Interviewer: How does a nanobody grip a site made largely of loops, where oily side chains lie among charges and exposed backbone? The target is an ATP-dependent zinc protease from a Candidatus Saccharibacteria bacterium.

Target sequence: MTQYQIIIGRNEELEFVDVAKNIPAKIDTGAYRSSVHCQSIDVVKKNGKDVLVVTLFGHPCAPETQEVTFKKFERVSVTNSFGKKERRYAVMMRVKLGSKIFTTPFTLADRSNTLMPVLIGRTFLQGRFMVDVAKSHLGQKRLDLRTRFGNRLGVKEEDYEK

Starting nanobody: DVQLQESGGGLVQAGGSLRLSCAASGSISGIYLMGWWRQAPGKEREFVARIDPAGSILLADSVKGRFTISIDSAENTLALQMNRLKPEDTAVYYCFAARDRVYWGQGTQVTVSS

Modelled complex:
């Protein structure tokens, strides 16, 4: 069977190559498709072809936005968090995790109510990674999600969440 | 769940000041991040400011030097002090808290007249 050579945690920081670094992501073996938060998606005509103009990120944990144009995209059906099917645009993006770069599909979604701007699903993980749920590889310069407020805001509480 | 209640919005002349407050209640233990976003009519939501438990602050470039974010732990409130307000600061301001998910307040209107 497939031999996995890389172990990752339940949370990771990703680089979207030529787009953004240090983007926090939830690693979710229960999800089929990966998704990324965007503020807007516009379909425009360029040279007689439809392209997507997407404002990526703009999420509390990744507030800086990046405008990206995708010449190739698909429409896919996904089941949302309420159990309802919806149609989403999906695009191929180059993602760096550790020392390796992968080209993988992402659905474009409004993730403003979720903790992580990016969710990594099985289409990314299959054949590539094993997930150690006891590990979380966050806390880089831009955001440290391990440190928590306490029962009174401003009283720090060490994050021993596993 | 976390409940957030914004207050302090209103009408102010350009150059004036306002102080917004956001009261947090419910299951506030374990919040990672709090802050403010805003949305002007006909525009996308815009990041304003955030603060983490270590006291690290990130401000949008458009408000640096004019806005200050702080927490009053005794009152469990997040504050946004807005000075030298401009007409382009006119928006609905939303408080957020990130815990197991992101919780949003209902928003408070800030209107800056010329």
């Amino acid at each position: 069977m497939t031999q996995y050579q890389i172990i990752i945690g339940r949370n990771e920081e990703l680089e979207f190559v030529d787009v953004a670094k240090n983007i926090p992501a939830k690693i979710d073996t229960g999800a089929y498709r990966s998704s990324v938060h965007c503020q807007s998606i516009d379909v425009v005509k360029k040279n007689g072809k439809d392209v997507l103009v997407v404002t990526l990120f703009g999420h509390p944990c990744a507030p800086e936005t990046q405008e990206v144009t995708f010449k190739k995209f698909e429409r896919v059906s996904v089941t949302n968090s309420f159990g309802k099917k919806e149609r989403r645009y999906a695009v191929m993006m180059r993602v760096k995790l550790g020392s390796k770069i992968f080209t993988t599909p992402f659905t474009l979604a409004d993730r403003s109510n979720t903790l992580m701007p990016v969710l990594i699903g099985r289409t990314f993980l299959q054949g590539r990674f094993m997930v150690d749920v006891a590990k979380s590889h966050l806390g880089q310069k831009r955001l440290d999600l391990r440190t928590r407020f306490g029962n009174r805001l401003g009283v720090k509480e060490e994050d021993y969440e596993k | 769940d976390v409940q957030l209640q914004e207050s302090g919005g209103g009408l102010v002349q350009a150059g004036g000041s306002l102080r917004l407050s956001c009261a947090a209640s419910g299951s506030i233990s374990g919040i990672y991040l709090m802050g403010w976003w805003r949305q002007a009519p006909g525009k996308e939501r815009e990041f304003v400011a955030r603060i983490d438990p270590a006291g690290s602050i990130l401000l949008a470039d458009s408000v640096k030097g004019r806005f200050t974010i702080s927490i009053d732990s005794a009152e469990n409130t997040l504050a946004l002090q807005m000075n030298r307000l401009k007409p382009e600061d006119t928006a609905v301001y939303y408080c957020f808290a990130a815990r197991d998910r992101v919780y949003w307040g209902q928003g408070t209107q800030v209107t800056v007249s010329s």

Designer: Every structure and binding outcome here is computed, not measured. Numbering runs sequentially along each chain, without an antibody scheme. Initially, the binder's framework and CDR3 loop surround target Pro60, while its CDR1 and CDR2 loops meet target Arg148 and Phe149.

Interviewer: The first candidate combines p.Tyr32Phe in CDR1 and p.Arg99Lys in CDR3. Tyr32 rests against target Leu115, Leu145 and Arg148, hydrogen-bonding to the last; Arg99 grazes Leu115. Do these mutations reduce affinity?

Designer: No, they raise predicted affinity, and both enter the current lead. Phe32 keeps only target Leu115, which Lys99 still grazes. The tyrosine's hydrogen bond appears dispensable, though neither mutation can take sole credit.

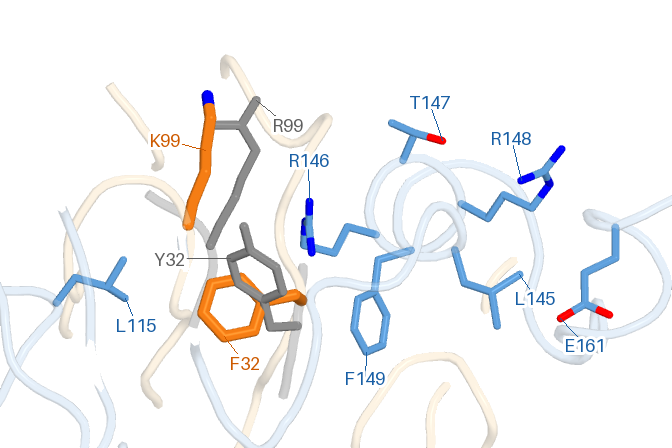
Binder p.Tyr32Phe and p.Arg99Lys near target Leu115 and Arg148, with old side chains gray, new ones orange and target residues blue. Throughout, dashed lines are the polar contacts of just the one model drawn; the discussion ignores those that don't recur across predictions.

Interviewer: Next come p.Met34Ile, p.Ala54Met and p.Phe96Met, one per CDR. Met34 brushes target Phe149, Ala54 has no stable partner, and Phe96 presses on target Pro60. Does this variant bind less well than the current lead?

Designer: Yes, less well, by prediction. The binder shifts, Ile34 loses contact, and Met54 and Met96 only skim target Gln140 and Pro60, respectively. Aromatic rings stack well against proline, so losing one may contribute.

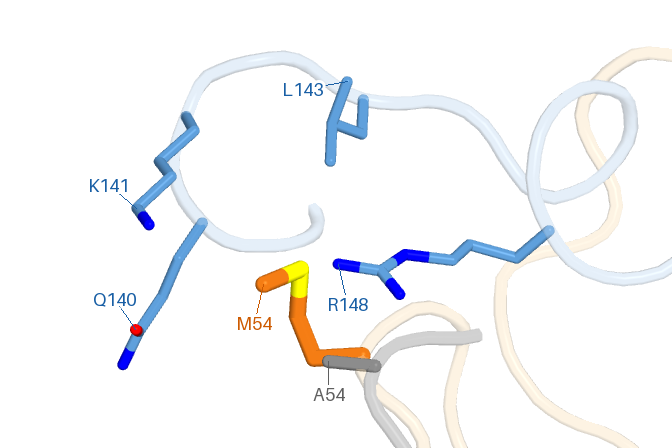
Binder p.Ala54Met near target Gln140 and Leu143, with the old binder laid onto the new pose.

Interviewer: Take p.Ile28Val in CDR1 with p.Phe96Tyr and p.Arg101Leu in CDR3. Ile28 grazes target Gly150, Phe96 covers target Pro60, and Arg101 brushes target Asn113 and Leu115. Does binding get worse or better?

Designer: Worse, the predictions suggest. Val28 skims target Leu153, and Leu101 target Leu115. Tyr96 keeps target Pro60 and hydrogen-bonds to its backbone, but the binder moves and its Trp37 loses target Gly58 and Pro63. Lost framework packing may outweigh the new bond.

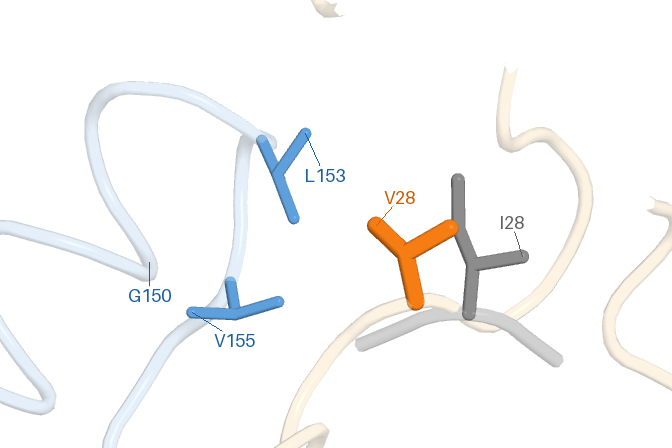
Binder p.Ile28Val near target Gly150, Leu153 and Val155.

Interviewer: In CDR1, Gly30 lightly touches target Thr147. Would p.Gly30Ser hurt how the binder sticks?

Designer: No, no real effect is predicted, so the current lead stays. Ser30 makes a backbone hydrogen bond to target Arg148, and binder Ile28 and Met34 gain packing, without evident benefit.

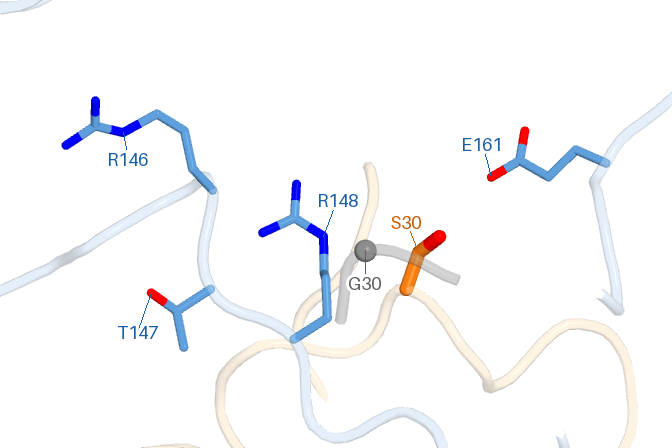
Binder p.Gly30Ser near target Thr147 and Arg148.

Interviewer: CDR1's Ile31 lies against target Phe149, and binder Phe96 against target Pro60. Does p.Ile31Met with p.Phe96Met reduce affinity?

Designer: Yes, it reduces computed affinity. Both methionines only graze those partners, the pose changes, and framework Glu44 loses its hydrogen bond to target Ser40. Flexible chains may fit less snugly than the branched and aromatic ones they replace.

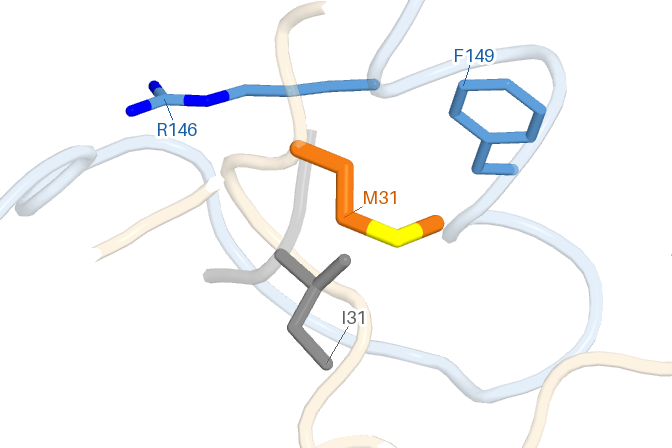
Binder p.Ile31Met near target Arg146 and Phe149.

Interviewer: And p.Ile31Asp alone, putting a charge where isoleucine meets target Phe149? Does that bind less well?

Designer: No, about as well in the prediction, and it isn't kept. Asp31 finds no stable partner, and the shifted binder loses other packing on target Phe149. That patch may contribute little.

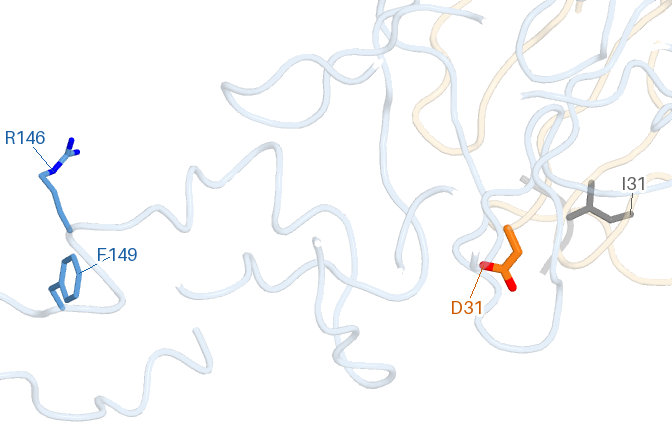
Binder p.Ile31Asp near target Arg146 and Phe149.

Interviewer: Now p.Gly30Ser joins p.Pro53Lys in CDR2 and p.Asp100Gly in CDR3. Pro53 sits on target Phe149, while Gly30 and Asp100 graze target Thr147 and Leu115, respectively. Worse or better?

Designer: Better, by prediction, and all three enter the current lead. The binder swings away from target Phe149, and its Phe32 gains target Val155 and Asp159. Ser30 has no lasting contact, Lys53 brushes target Asp159, and Gly100 pairs backbones with target Lys162. Adding a positive charge and removing a negative one plausibly suits the target's acidic tail, though the effects aren't separated.

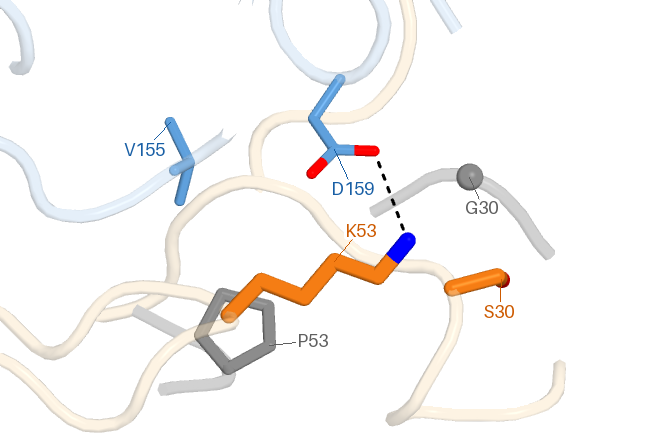
Binder p.Pro53Lys and p.Gly30Ser with target Val155 and Asp159, the old binder laid onto the new pose.

Interviewer: CDR1's Ser29 has no stable target contact. Would p.Ser29Ile hurt?

Designer: Yes, it's predicted to hurt badly. Ile29 finds no partner either, and the pose moves. The contacts don't explain the loss.

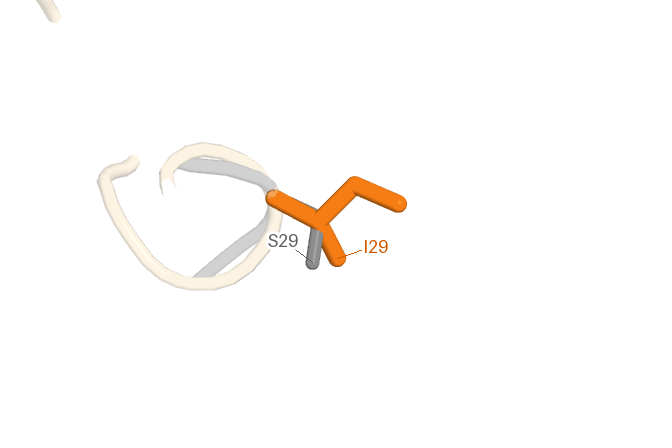
Binder p.Ser29Ile, with the old binder laid onto the new pose and no target residue close enough to draw.

Interviewer: Binder Ile31 and Ala54 also lack steady partners now. Does p.Ile31Asp with p.Ala54Ser reduce affinity?

Designer: Yes, modelled affinity falls. Ser54 stays unengaged and Asp31 forms a salt bridge with target Lys156, but the binder shifts and its Phe32 loses target Leu115, Val155 and Asp159. The charge pair apparently cannot repay that packing.

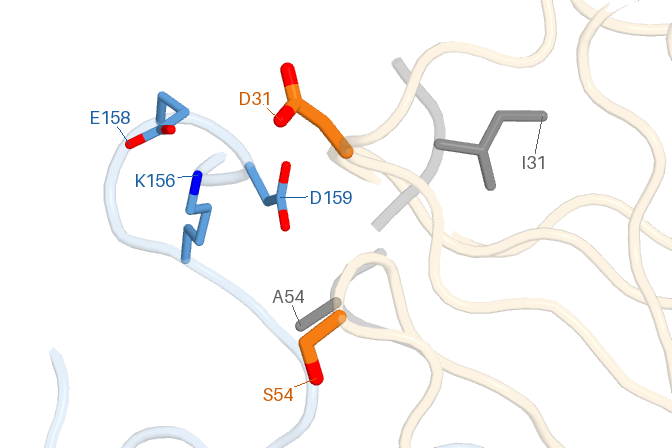
Binder p.Ile31Asp and p.Ala54Ser with target Lys156 and Asp159, the old binder laid onto the new pose.

Interviewer: Binder Gly100 shares a backbone hydrogen bond with target Lys162. Does the p.Gly100Tyr variant bind less well?

Designer: Yes, far less well, as computed. No reliable pose emerges, so its contacts are unknown. Glycine's small size or backbone freedom may be what lets the tail approach.

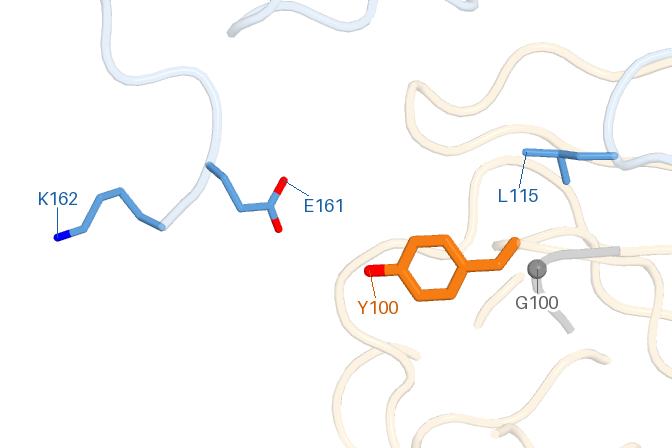
Binder p.Gly100Tyr with target Leu115, Glu161 and Lys162.

Interviewer: Binder Ile28 now holds nothing on the target steadily. Does binding get worse or better with p.Ile28Thr?

Designer: Far worse, the predictions say. Thr28 is equally unengaged, yet the binder moves and its Phe32 loses target Val155 and Asp159. Perhaps isoleucine supports CDR1's shape in a way that smaller, polar threonine cannot.

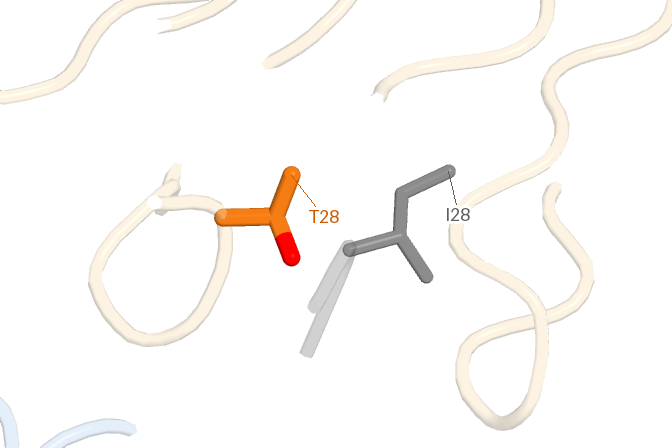
Binder p.Ile28Thr, with the old binder laid onto the new pose and no target residue close enough to draw.

Interviewer: Consider p.Ile31Asp, p.Met34Thr and p.Ile57Thr. Of the old residues, only CDR2's Ile57 has a stable contact, a backbone hydrogen bond to target Asn151. Would these hurt?

Designer: Yes, they're predicted to hurt. That bond disappears, Thr34 has no partner, and Asp31 merely skims target Val155 and Lys156. Binder Phe32 again loses its packing, which may matter, but no single mutation can be blamed.

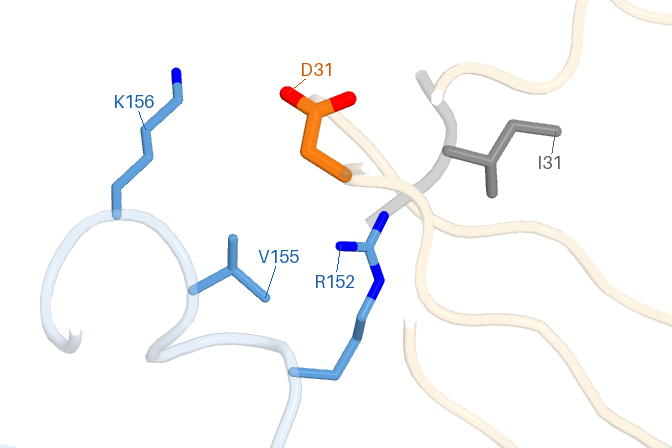
Binder p.Ile31Asp near target Val155 and Lys156, with the old binder laid onto the new pose.

Interviewer: Binder Phe32 nestles against target Leu115, Val155 and Asp159. Does p.Phe32Pro reduce affinity?

Designer: No, it raises predicted affinity, and this candidate becomes the current lead. Pro32 fits against Asp159 and Tyr160 in a helical turn of the target's tail. That tyrosine also gains packing from binder Leu33 and a backbone hydrogen bond with binder Gly100, while framework Glu44 bonds to target Thr55. Proline's compact, rigid ring may shape CDR1 and leave room for the tyrosine.

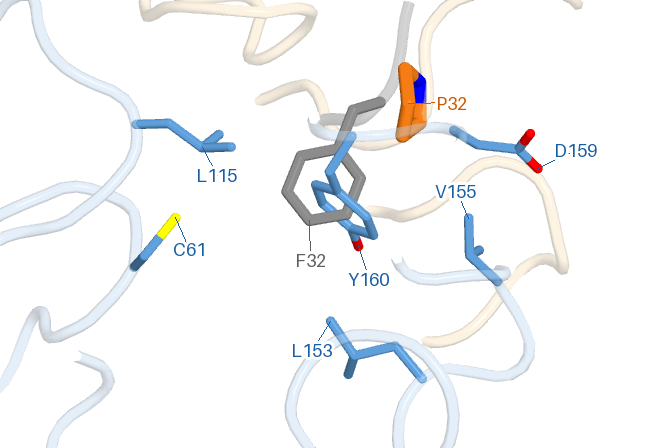
Binder p.Phe32Pro near target Leu115, Asp159 and Tyr160.

Interviewer: On this background, binder Ile31 has no steady partner and Ala54 brushes target Leu153 and Val155. Does the variant with p.Ile31Asp and p.Ala54Ser bind less well?

Designer: Yes, the predicted loss is large. Neither new residue engages, the pose changes, and binder Pro32 and Leu33 let go of the tail. The added polarity may disturb that packing indirectly.

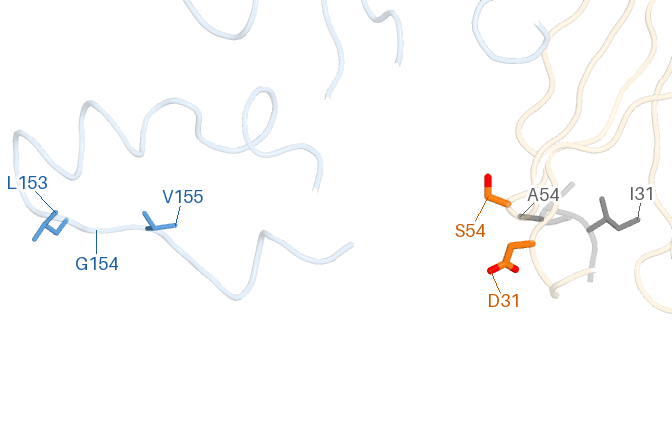
Binder p.Ala54Ser and p.Ile31Asp with target Leu153, Gly154 and Val155.

Interviewer: What about p.Pro32Phe with p.Met34Thr? Pro32 holds target Asp159 and Tyr160, while Met34 has no lasting contact. Worse or better?

Designer: Worse, as modelled. Phe32 returns to target Leu115, Thr34 is unengaged, and binder Leu33 and Gly100 lose target Tyr160. This fits proline's earlier advantage, although threonine may contribute.

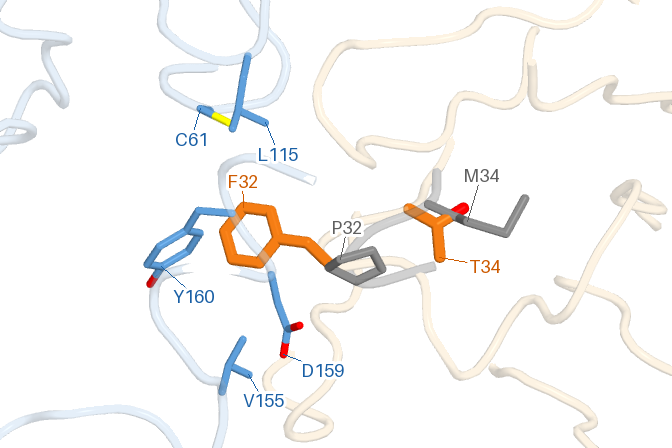
Binder p.Pro32Phe and p.Met34Thr with target Leu115, Asp159 and Tyr160.

Interviewer: Would p.Ile28Thr, p.Ile31Asp and p.Met34Thr together hurt? None of the old residues steadily touches the target.

Designer: Yes, they're predicted to hurt severely, leaving no trustworthy pose to interpret. Making three oily CDR1 residues polar might unsettle the loop.

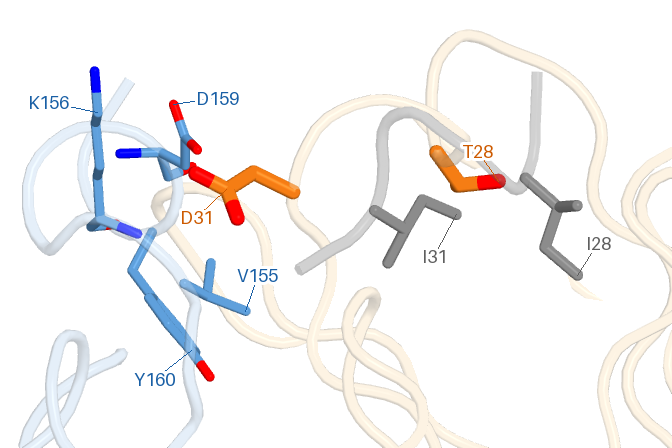
Binder p.Ile28Thr and p.Ile31Asp with target Lys156 and Tyr160, the variant laid onto the earlier design's pose.

Interviewer: Which design comes out best overall?

Designer: The one carrying p.Gly30Ser, p.Tyr32Pro, p.Pro53Lys, p.Arg99Lys and p.Asp100Gly. It is predicted to bind far better than the start, with a confidently modelled interface.

Final sequence: DVQLQESGGGLVQAGGSLRLSCAASGSISSIPLMGWWRQAPGKEREFVARIDKAGSILLADSVKGRFTISIDSAENTLALQMNRLKPEDTAVYYCFAAKGRVYWGQGTQVTVSS

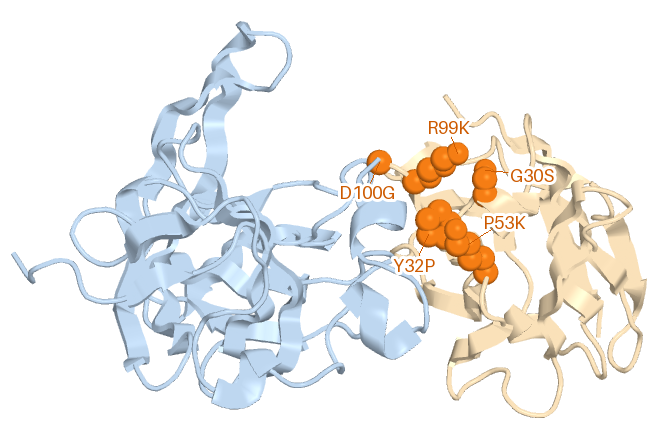
The whole final complex, with the target pale blue, the binder pale orange and side chains that differ from the start as orange spheres.

Interviewer: So what does this target want from a binder?

Designer: The predictions favor an aromatic, oily cradle for the target loop around Pro60 and Pro63, built from binder Trp37, Phe47, Phe96, Val102 and Trp104. Hydrogen bonds border it: binder Glu44 reaches target Ser40 and Thr55, binder Arg50 reaches the backbone of target Pro60, and binder Arg101, Val102 and Trp104 hold target Asn113.

They also favor gripping the target's tail. On the binder, that means compact Pro32 and oily Leu33 against target Tyr160, positive Lys53 forming a salt bridge with target Asp159, and tiny Gly100 for backbone pairing.

They disfavor bulky tyrosine at binder position 100, threonine at 28 and isoleucine at 29, though the last two make no steady contact. Replacing binder Phe96 or Met34 also looks risky, but that evidence comes only from combined mutations. Above all, they argue against gaining a hydrogen bond or salt bridge at the cost of packing on the target's proline loop or tail.